# Tuning a nanobody against L-rhamnose 1-epimerase

The target is bacterial L-rhamnose 1-epimerase, an enzyme that interconverts the alpha and beta forms of the sugar L-rhamnose.

Target sequence: MKRFGSVVRLRPEKEAEYRQLHAEVWPQVLDRITRSNIRNFTIFLRDGLLFSYLEYVGSDYDADMEAIAQDPHTREWWALTDLCQERMATSPDSQWAPMEQVFHHD

Starting nanobody sequence: ELQLVESGGGLVQAGGSLTVSCAASGFPLTYFRVHWSRQAPGKERELVATIEDEDEYEYADTVKGRFTISRDNAKNTLYLQMNSLKPEDTAMYYCARAFPFPFGPNYWGQGTQVTVSG

A model of the two together, with the target as the first chain:
């Protein structure tokens, strides 16, 4: 099992839209996440920053993530959520900036 | 097999022009946000130009007006036309597919070197 943390900025004018989207996440998007061996996918919001946490329990990470990337429902979903986000200046090449894990206790 | 292969780099004199290309295989570029970034020796990687969607482009302030990003969907190829080149544009240039999911694989090419003399 691997643990991943990441961060992206939430556009202030889009907060209501972002919250509404995540109150009613499309079943096909949720299904794709589960089928790609992702568990406990959680997004936190503080001070205009979105922090995501997830656990990966599969055996072929690249294949599982590529299945997400090419899923038509997930691509349509991202077209909506990306409009609410602003990439971090310190990690401009990725939508979500990866964070280093500095502590874990079961 | 998923790949991004940059080409077209080289040595050019200040004030000159150069086009770099990025051939993608294994996925259609049209479905993703795509971009060019660059890294000079000893510097952090800098985002240069992005295609957000078919008609929406963004450029770093340092290249605005001089560089043009474009995409040929039939060839599944991304381009960066660089005009009025300056020595400060010397860098390894990378194309990439942005992955909007928090931990998806970002696909990068190996880069193509652009060196501006003078």
């Amino acid at each position: 099992m691997k643990r991943f943390g990441s961060v992206v900025r939430l556009r202030p004018e889009k907060e209501a839209e972002y919250r509404q989207l995540h109150a009613e996440v499309w079943p096909q998007v949720l299904d794709r996440i589960t089928r790609s061996n992702i568990r406990n996918f959680t997004i936190f919001l503080r001070d205009g920053l979105l922090f995501s946490y997830l656990e990966y329990v599969g055996s072929d990470y690249d294949a599982d993530m590529e299945a997400i990337a090419q899923d038509p429902h997930t691509r349509e979903w991202w077209a909506l959520t990306d409009l609410c986000q602003e990439r971090m200046a310190t990690s401009p090449d990725s939508q979500w900036a990866p964070m280093e894990q500095v502590f874990h206790h079961d | 097999e998923l790949q991004l292969v940059e080409s077209g780099g080289g040595l050019v004199q200040a004030g000159g022009s150069l086009t770099v290309s990025c051939a993608a295989s294994g996925f259609p570029l049209t479905y993703f946000r795509v971009h060019w970034s660059r890294q000079a020796p000893g510097k952090e990687r800098e985002l240069v130009a992005t295609i957000e969607d078919e008609d929406e482009y963004e450029y770093a302030d340092t290249v605005k007006g001089r560089f043009t990003i474009s995409r040929d969907n039939a060839k599944n190829t991304l381009y960066l036309q660089m005009n009025s080149l300056k020595p400060e544009d010397t860098a390894m240039y990378y194309c990439a597919r942005a992955f909007p999911f928090p931990f998806g694989p970002n696909y990068w090419g190996q880069g193509t070197q652009v060196t501006v003399s003078g």

Residues are numbered sequentially along each chain, not by an antibody scheme. The target's site combines a hydrophobic patch, including Phe41 and Leu54 on strands and Met65, Ile68 and Trp78 on helices, with charged residues such as Glu66, Arg75, Arg87 and Asp93. The nanobody covers the patch with CDR3, its third binding loop.

All structures and binding outcomes here are computed, and none has been measured. Each design makes one replacement in the incumbent, the best nanobody so far.

## 1. Phe32 to Tyr

Phe32, in the binder's CDR1, rests against target Ala69. With Tyr here, the nanobody is predicted to be a weaker binder than the starting design, which remains the incumbent.

The variant has no reliable placement on the target. The added hydroxyl may be hard to accommodate, but there are no contacts to confirm this.

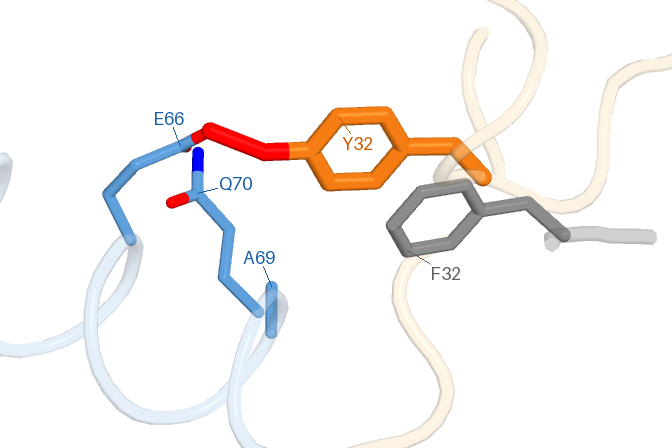
Phe32 to Tyr, with the old side chain in gray, the new one in orange, and target Glu66, Ala69 and Gln70 in blue. Only one of the repeated predictions is pictured each time, with dashes for its possible hydrogen bonds; only those that persist from model to model count as bonds in the text.

## 2. Phe103 to Leu

In CDR3, Phe103 lies against target Phe4, Gly5, Ser6 and Leu54, and its backbone hydrogen-bonds to target Tyr61. Following replacement with Leu, the modelled complex is less stable, so Phe stays.

How this variant sits is uncertain. Leu is also hydrophobic, which suggests that the ring's size or flat shape matters.

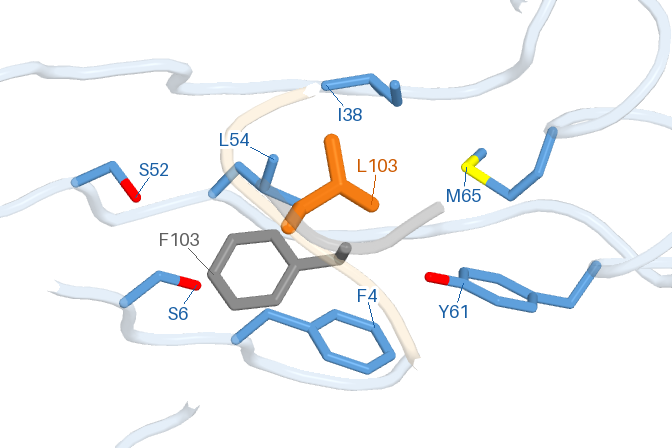
Phe103 to Leu, with target Phe4, Ser6, Leu54 and Tyr61.

## 3. Phe101 to Pro

Phe101 reaches from CDR3 to target Ile33, Ile38, Phe41, Leu54, Met65, Ile68 and Trp78. The Pro variant's affinity is estimated to be lower than the incumbent's, and it is set aside.

No dependable bound arrangement emerges. The replacement puts three prolines in a row, which may stiffen the loop into an unsuitable shape.

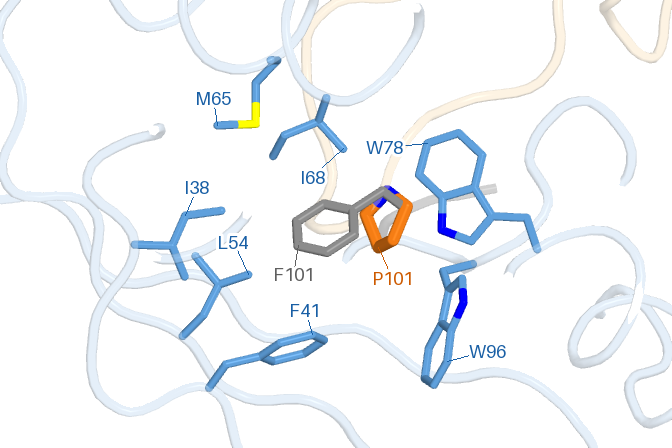
Phe101 to Pro, laid onto the earlier design's pose, with target Phe41, Leu54 and Trp78.

## 4. Phe99 to Ala

Phe99, also in CDR3, contacts Met65, Ile68, Ala69 and Trp78 on the target's helices. With Ala in its place, predicted affinity moves downward and the incumbent stands.

The variant cannot be positioned with confidence. A lone methyl group may offer too little to hold this version of the loop against the helices.

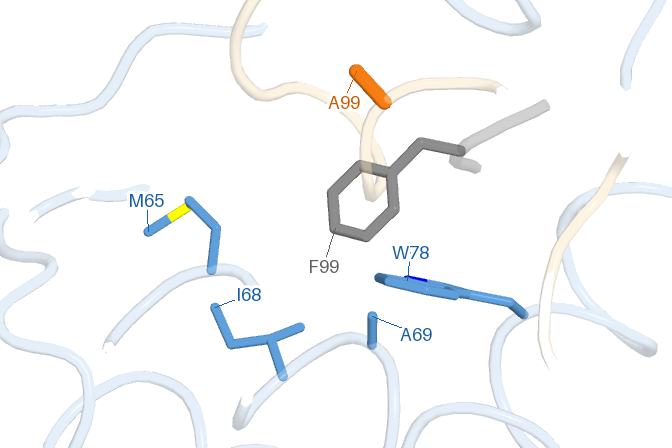
Phe99 to Ala, with target Met65, Ile68, Ala69 and Trp78.

## 5. Pro105 to Asp

Pro105, late in CDR3, leans on target Met65. The prediction places the Asp variant above the starting design, making it the new incumbent.

Asp105 has no consistent partner on the target, so contacts do not explain the gain. Removing proline's backbone restriction may let the loop settle more comfortably.

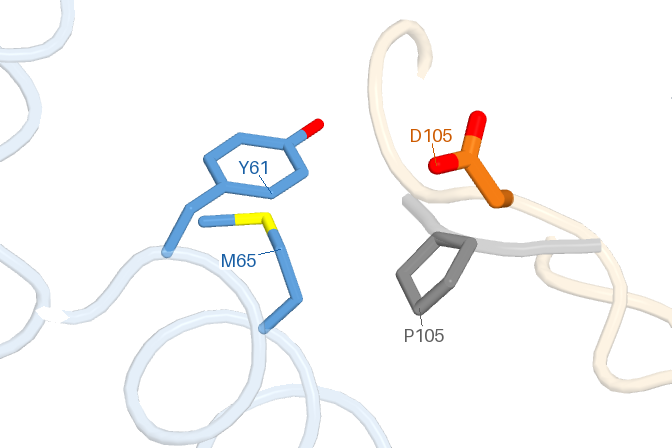
Pro105 to Asp, with target Tyr61 and Met65.

## 6. Gly104 to Thr

Gly104 of CDR3 only grazes target Tyr61 and Met65. As a variant of the incumbent, Gly104 to Thr is expected to be a weaker binder, and Gly is retained.

Thr104 now presses on target Met65, while binder Phe99 loses contact with target Ile68. A branched side chain may disturb its neighbors enough to outweigh the contact it adds.

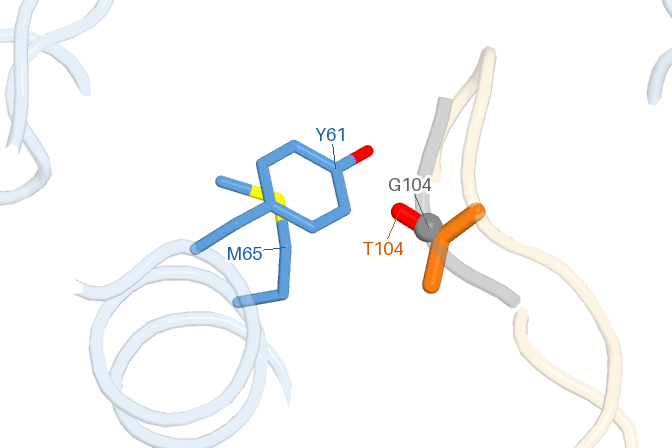
Gly104 to Thr, with target Tyr61 and Met65.

## 7. Phe99 to Val

The binder's Phe99 still touches target Met65, Ile68, Ala69 and Trp78. Following replacement with Val, the complex is predicted to be less stable, leaving the incumbent unchanged.

There is no trustworthy placement to inspect. In the loop as it stands, neither small hydrocarbon side chain, Ala or Val, appears able to substitute for the ring.

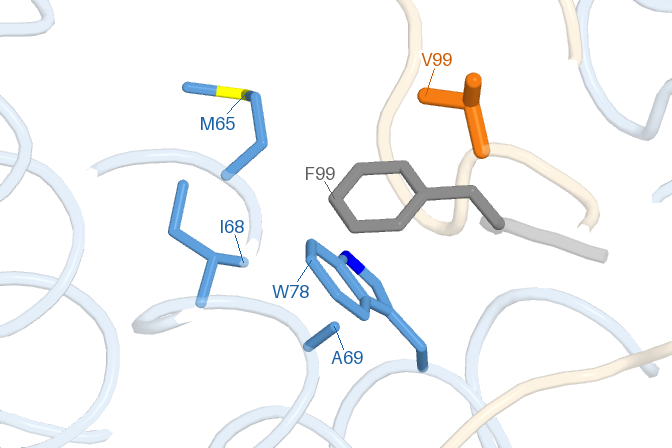
Phe99 to Val, with target Met65, Ile68, Ala69 and Trp78.

## 8. Phe101 to Gly

In the incumbent, Phe101 contacts target Ile38, Phe41, Leu54, Ile68 and Trp78. Replacing it with Gly seems to help predicted binding, and Gly101 is carried forward alongside Asp105.

Gly101 merely brushes target Trp78 and Trp96. However, binder Pro102 and Phe103 both gain contact with that Trp78, though Pro102 leaves target Ser52. Binder Arg33 also gains a hydrogen bond to the backbone of target Asp93. Gly and Pro both remove the aromatic ring, so their opposite outcomes may reflect flexibility, with Gly letting its neighbors repack. The comparison is imperfect because Pro was tried without Asp105.

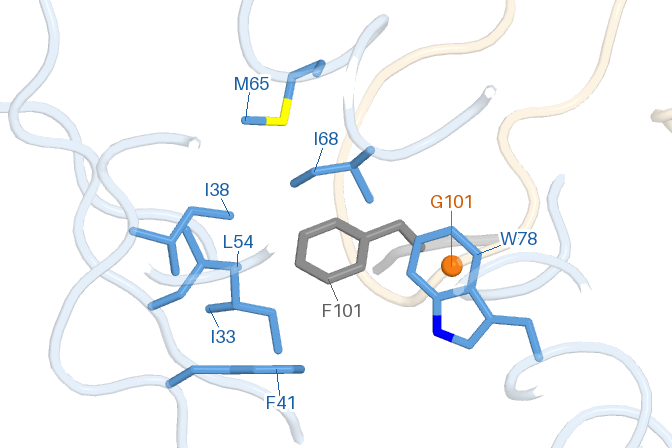
Phe101 to Gly, with target Ile38, Phe41, Leu54, Ile68 and Trp78.

## 9. Tyr31 to Gln

Tyr31 of CDR1 lies against Arg75 on a target helix. The Gln variant's affinity is estimated to be close to that of the incumbent, which keeps its place.

Gln31 hydrogen-bonds to the same arginine, apparently an even trade for the aromatic packing.

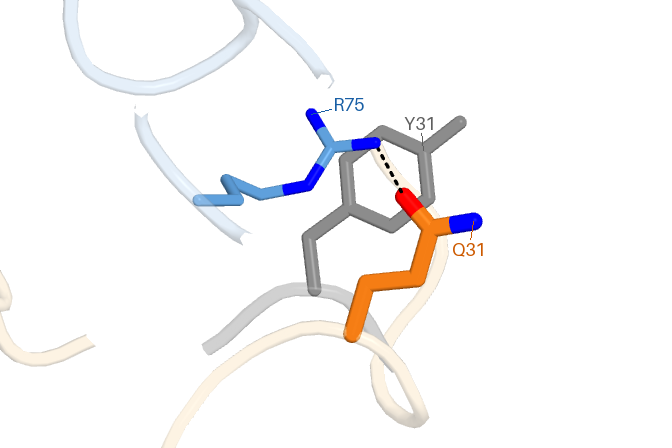
Tyr31 to Gln, with target Arg75.

## 10. Arg97 to Lys

Arg97, at the base of CDR3, forms a salt bridge with target Glu66. With Lys, computed affinity moves downward, so Arg stays.

Lys97 keeps the charge but finds no lasting target contact. Among other changes, binder Leu2 shifts from target Glu66 to Asp62, binder His35 gains a hydrogen bond to target Asp93, and binder Gly26 loses its backbone hydrogen bond to target Gln70. Arginine's longer reach and forked tip probably matter beyond its charge.

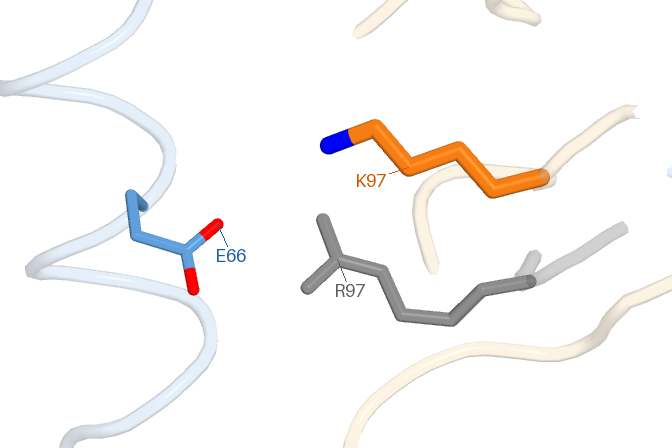
Arg97 to Lys, with target Glu66.

## 11. Arg97 to Tyr

The same Arg97, paired with target Glu66, now becomes Tyr. The prediction puts this design far below the incumbent, and it is dropped.

Tyr97 has no steady hold on the target. As with Lys, binder Gly26 loses its bond to target Gln70, and binder Pro102 parts from target Trp78. Losing the charge near an acidic residue while adding a rigid ring may explain the larger penalty.

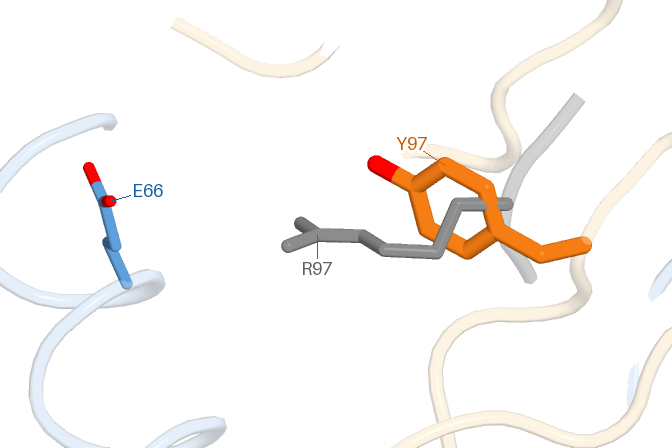
Arg97 to Tyr, with target Glu66.

## 12. Tyr31 to Glu

The binder's Tyr31, still against target Arg75, becomes Glu. This variant is predicted to be about as effective a binder as the incumbent, so Tyr remains.

Glu31 forms a salt bridge with that arginine, which binder Phe32 now also touches, while binder His35 loses contact with target Asp93. Tyr, Gln and Glu fare similarly, perhaps because the polar pairings only repay the cost of shedding water.

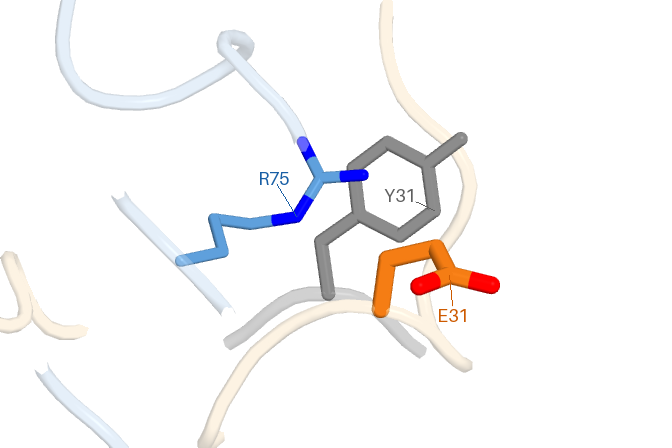
Tyr31 to Glu, with target Arg75.

## 13. Ala98 to His

Ala98 of CDR3 makes only glancing contact with Asp93 in a target loop. Following replacement with His, the modelled complex is less stable, and Ala is kept.

His98 meets target Ser94 and Gln95 and hydrogen-bonds to the latter's backbone. Meanwhile, binder Arg33 loses its packing against target Arg87 and its bond to the backbone of target Asp93. The extra bulk seems to displace more useful interactions than it creates.

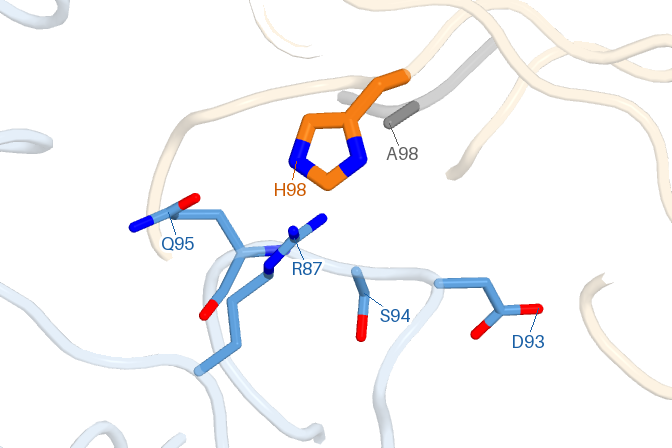
Ala98 to His, with target Arg87, Asp93, Ser94 and Gln95.

## 14. Pro102 to Ile

Pro102 of CDR3 nestles among target Phe41, Trp78 and Trp96, with a backbone hydrogen bond to target Ser6. Replacing it with Ile seems to hurt predicted binding, so the incumbent holds.

Ile102 touches target Phe41, Ser52 and Trp96, but the Ser6 bond and Trp78 contact are gone. Binder Gly104 also loses its backbone bond to target Tyr61. Although neighboring residues gain some packing, proline probably shapes the backbone better for these hydrogen bonds.

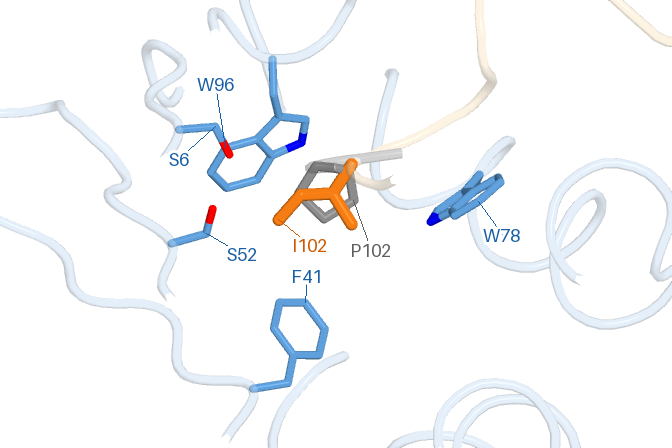
Pro102 to Ile, with target Ser6, Phe41, Ser52, Trp78 and Trp96.

## 15. Phe99 to Thr

Phe99, now in a loop containing Gly101, contacts target Met65, Ile68, Ala69 and Trp78. The Thr variant's affinity is estimated to be higher than the incumbent's, and it takes over.

Thr99 keeps only the Met65 contact, and the nanobody shifts on the target. Binder Leu2 moves from target Glu66 to Asp62, binder Pro28 reaches target Glu66, and binder Tyr31 trades packing against target Arg75 for Ala69. Binder Gly26 loses its bond to target Gln70.

Val is nearly the same size, yet it and Ala fared worse than Phe. Both were tried before Gly101, so the difference could lie in the more flexible loop, in threonine's hydroxyl, or in both.

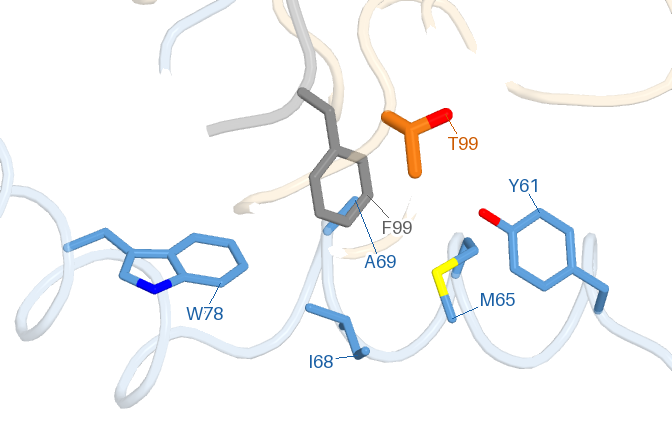
Phe99 to Thr, with target Tyr61, Met65, Ile68, Ala69 and Trp78.

## 16. Pro100 to Lys

Pro100 of CDR3 now covers target Met65, Ile68, Ala69 and Trp78, the residues that binder Phe99 once touched. With Lys here, predicted affinity moves downward, and Pro stays.

Lys100 retains only Trp78 from that group and adds a salt bridge with target Asp82. Binder Leu2 and Tyr31 return to their earlier packing partners. The new ion pair apparently cannot make up for the loss of compact hydrophobic packing.

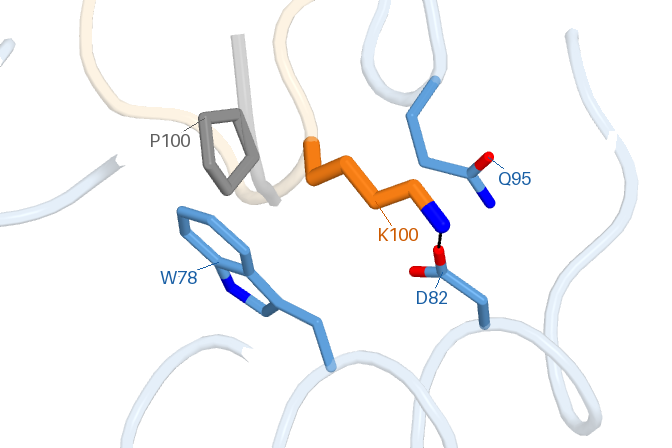
Pro100 to Lys, with the old binder laid onto the new pose, beside target Trp78, Asp82 and Gln95.

## What this target wants from a binder

The best design combines Pro105 to Asp, Phe101 to Gly and Phe99 to Thr. It is predicted to bind far better than the starting nanobody, and its interface is modelled with confidence.

Final sequence: ELQLVESGGGLVQAGGSLTVSCAASGFPLTYFRVHWSRQAPGKERELVATIEDEDEYEYADTVKGRFTISRDNAKNTLYLQMNSLKPEDTAMYYCARATPGPFGDNYWGQGTQVTVSG

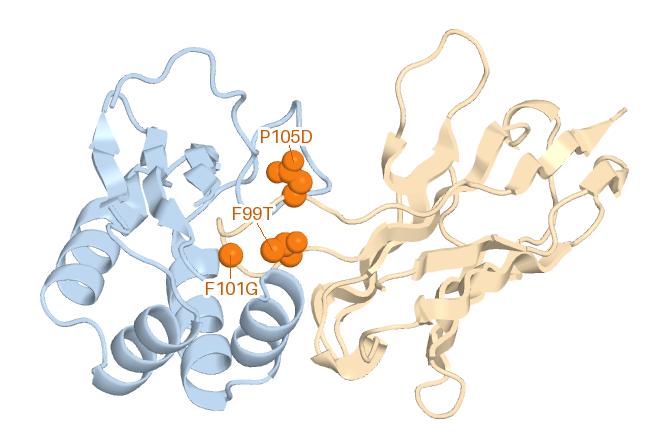
The whole final complex, with the target in pale blue, the binder in pale orange, and the side chains that differ from the start as orange spheres.

The predictions favor a CDR3 that meets the hydrophobic patch with two prolines and an aromatic ring. Binder Pro100 covers the helices, binder Pro102 meets target Phe41, Ser52 and Trp96, and binder Phe103 contacts target Ile38, Phe41, Leu54, Met65, Ile68 and Trp78, much as binder Phe101 originally did. Around these anchors, the preferred binder residues are small: Ala98, Thr99, Gly101, Gly104 and Asp105, which ends up against target Pro98.

At the polar edge, binder Glu52 and Asp53 pair with target Arg87 and Arg75, respectively, and binder Arg33 and Asn106 hydrogen-bond to target Asp93, though none of these positions was varied. Binder position 31 accepts Tyr, Gln or Glu, while position 97 favors Arg. Both findings predate the shift on the target, after which the Arg97 salt bridge is no longer seen.

The predictions argue against Tyr at binder position 32, Pro at 101, added bulk at 98 or 104, and trading an anchor's fit for a salt bridge. They also disfavor Ala or Val at 99 while Phe101 is present. Overall, they favor a loop with room to seat its anchors, even when that means giving up a large side chain with many contacts.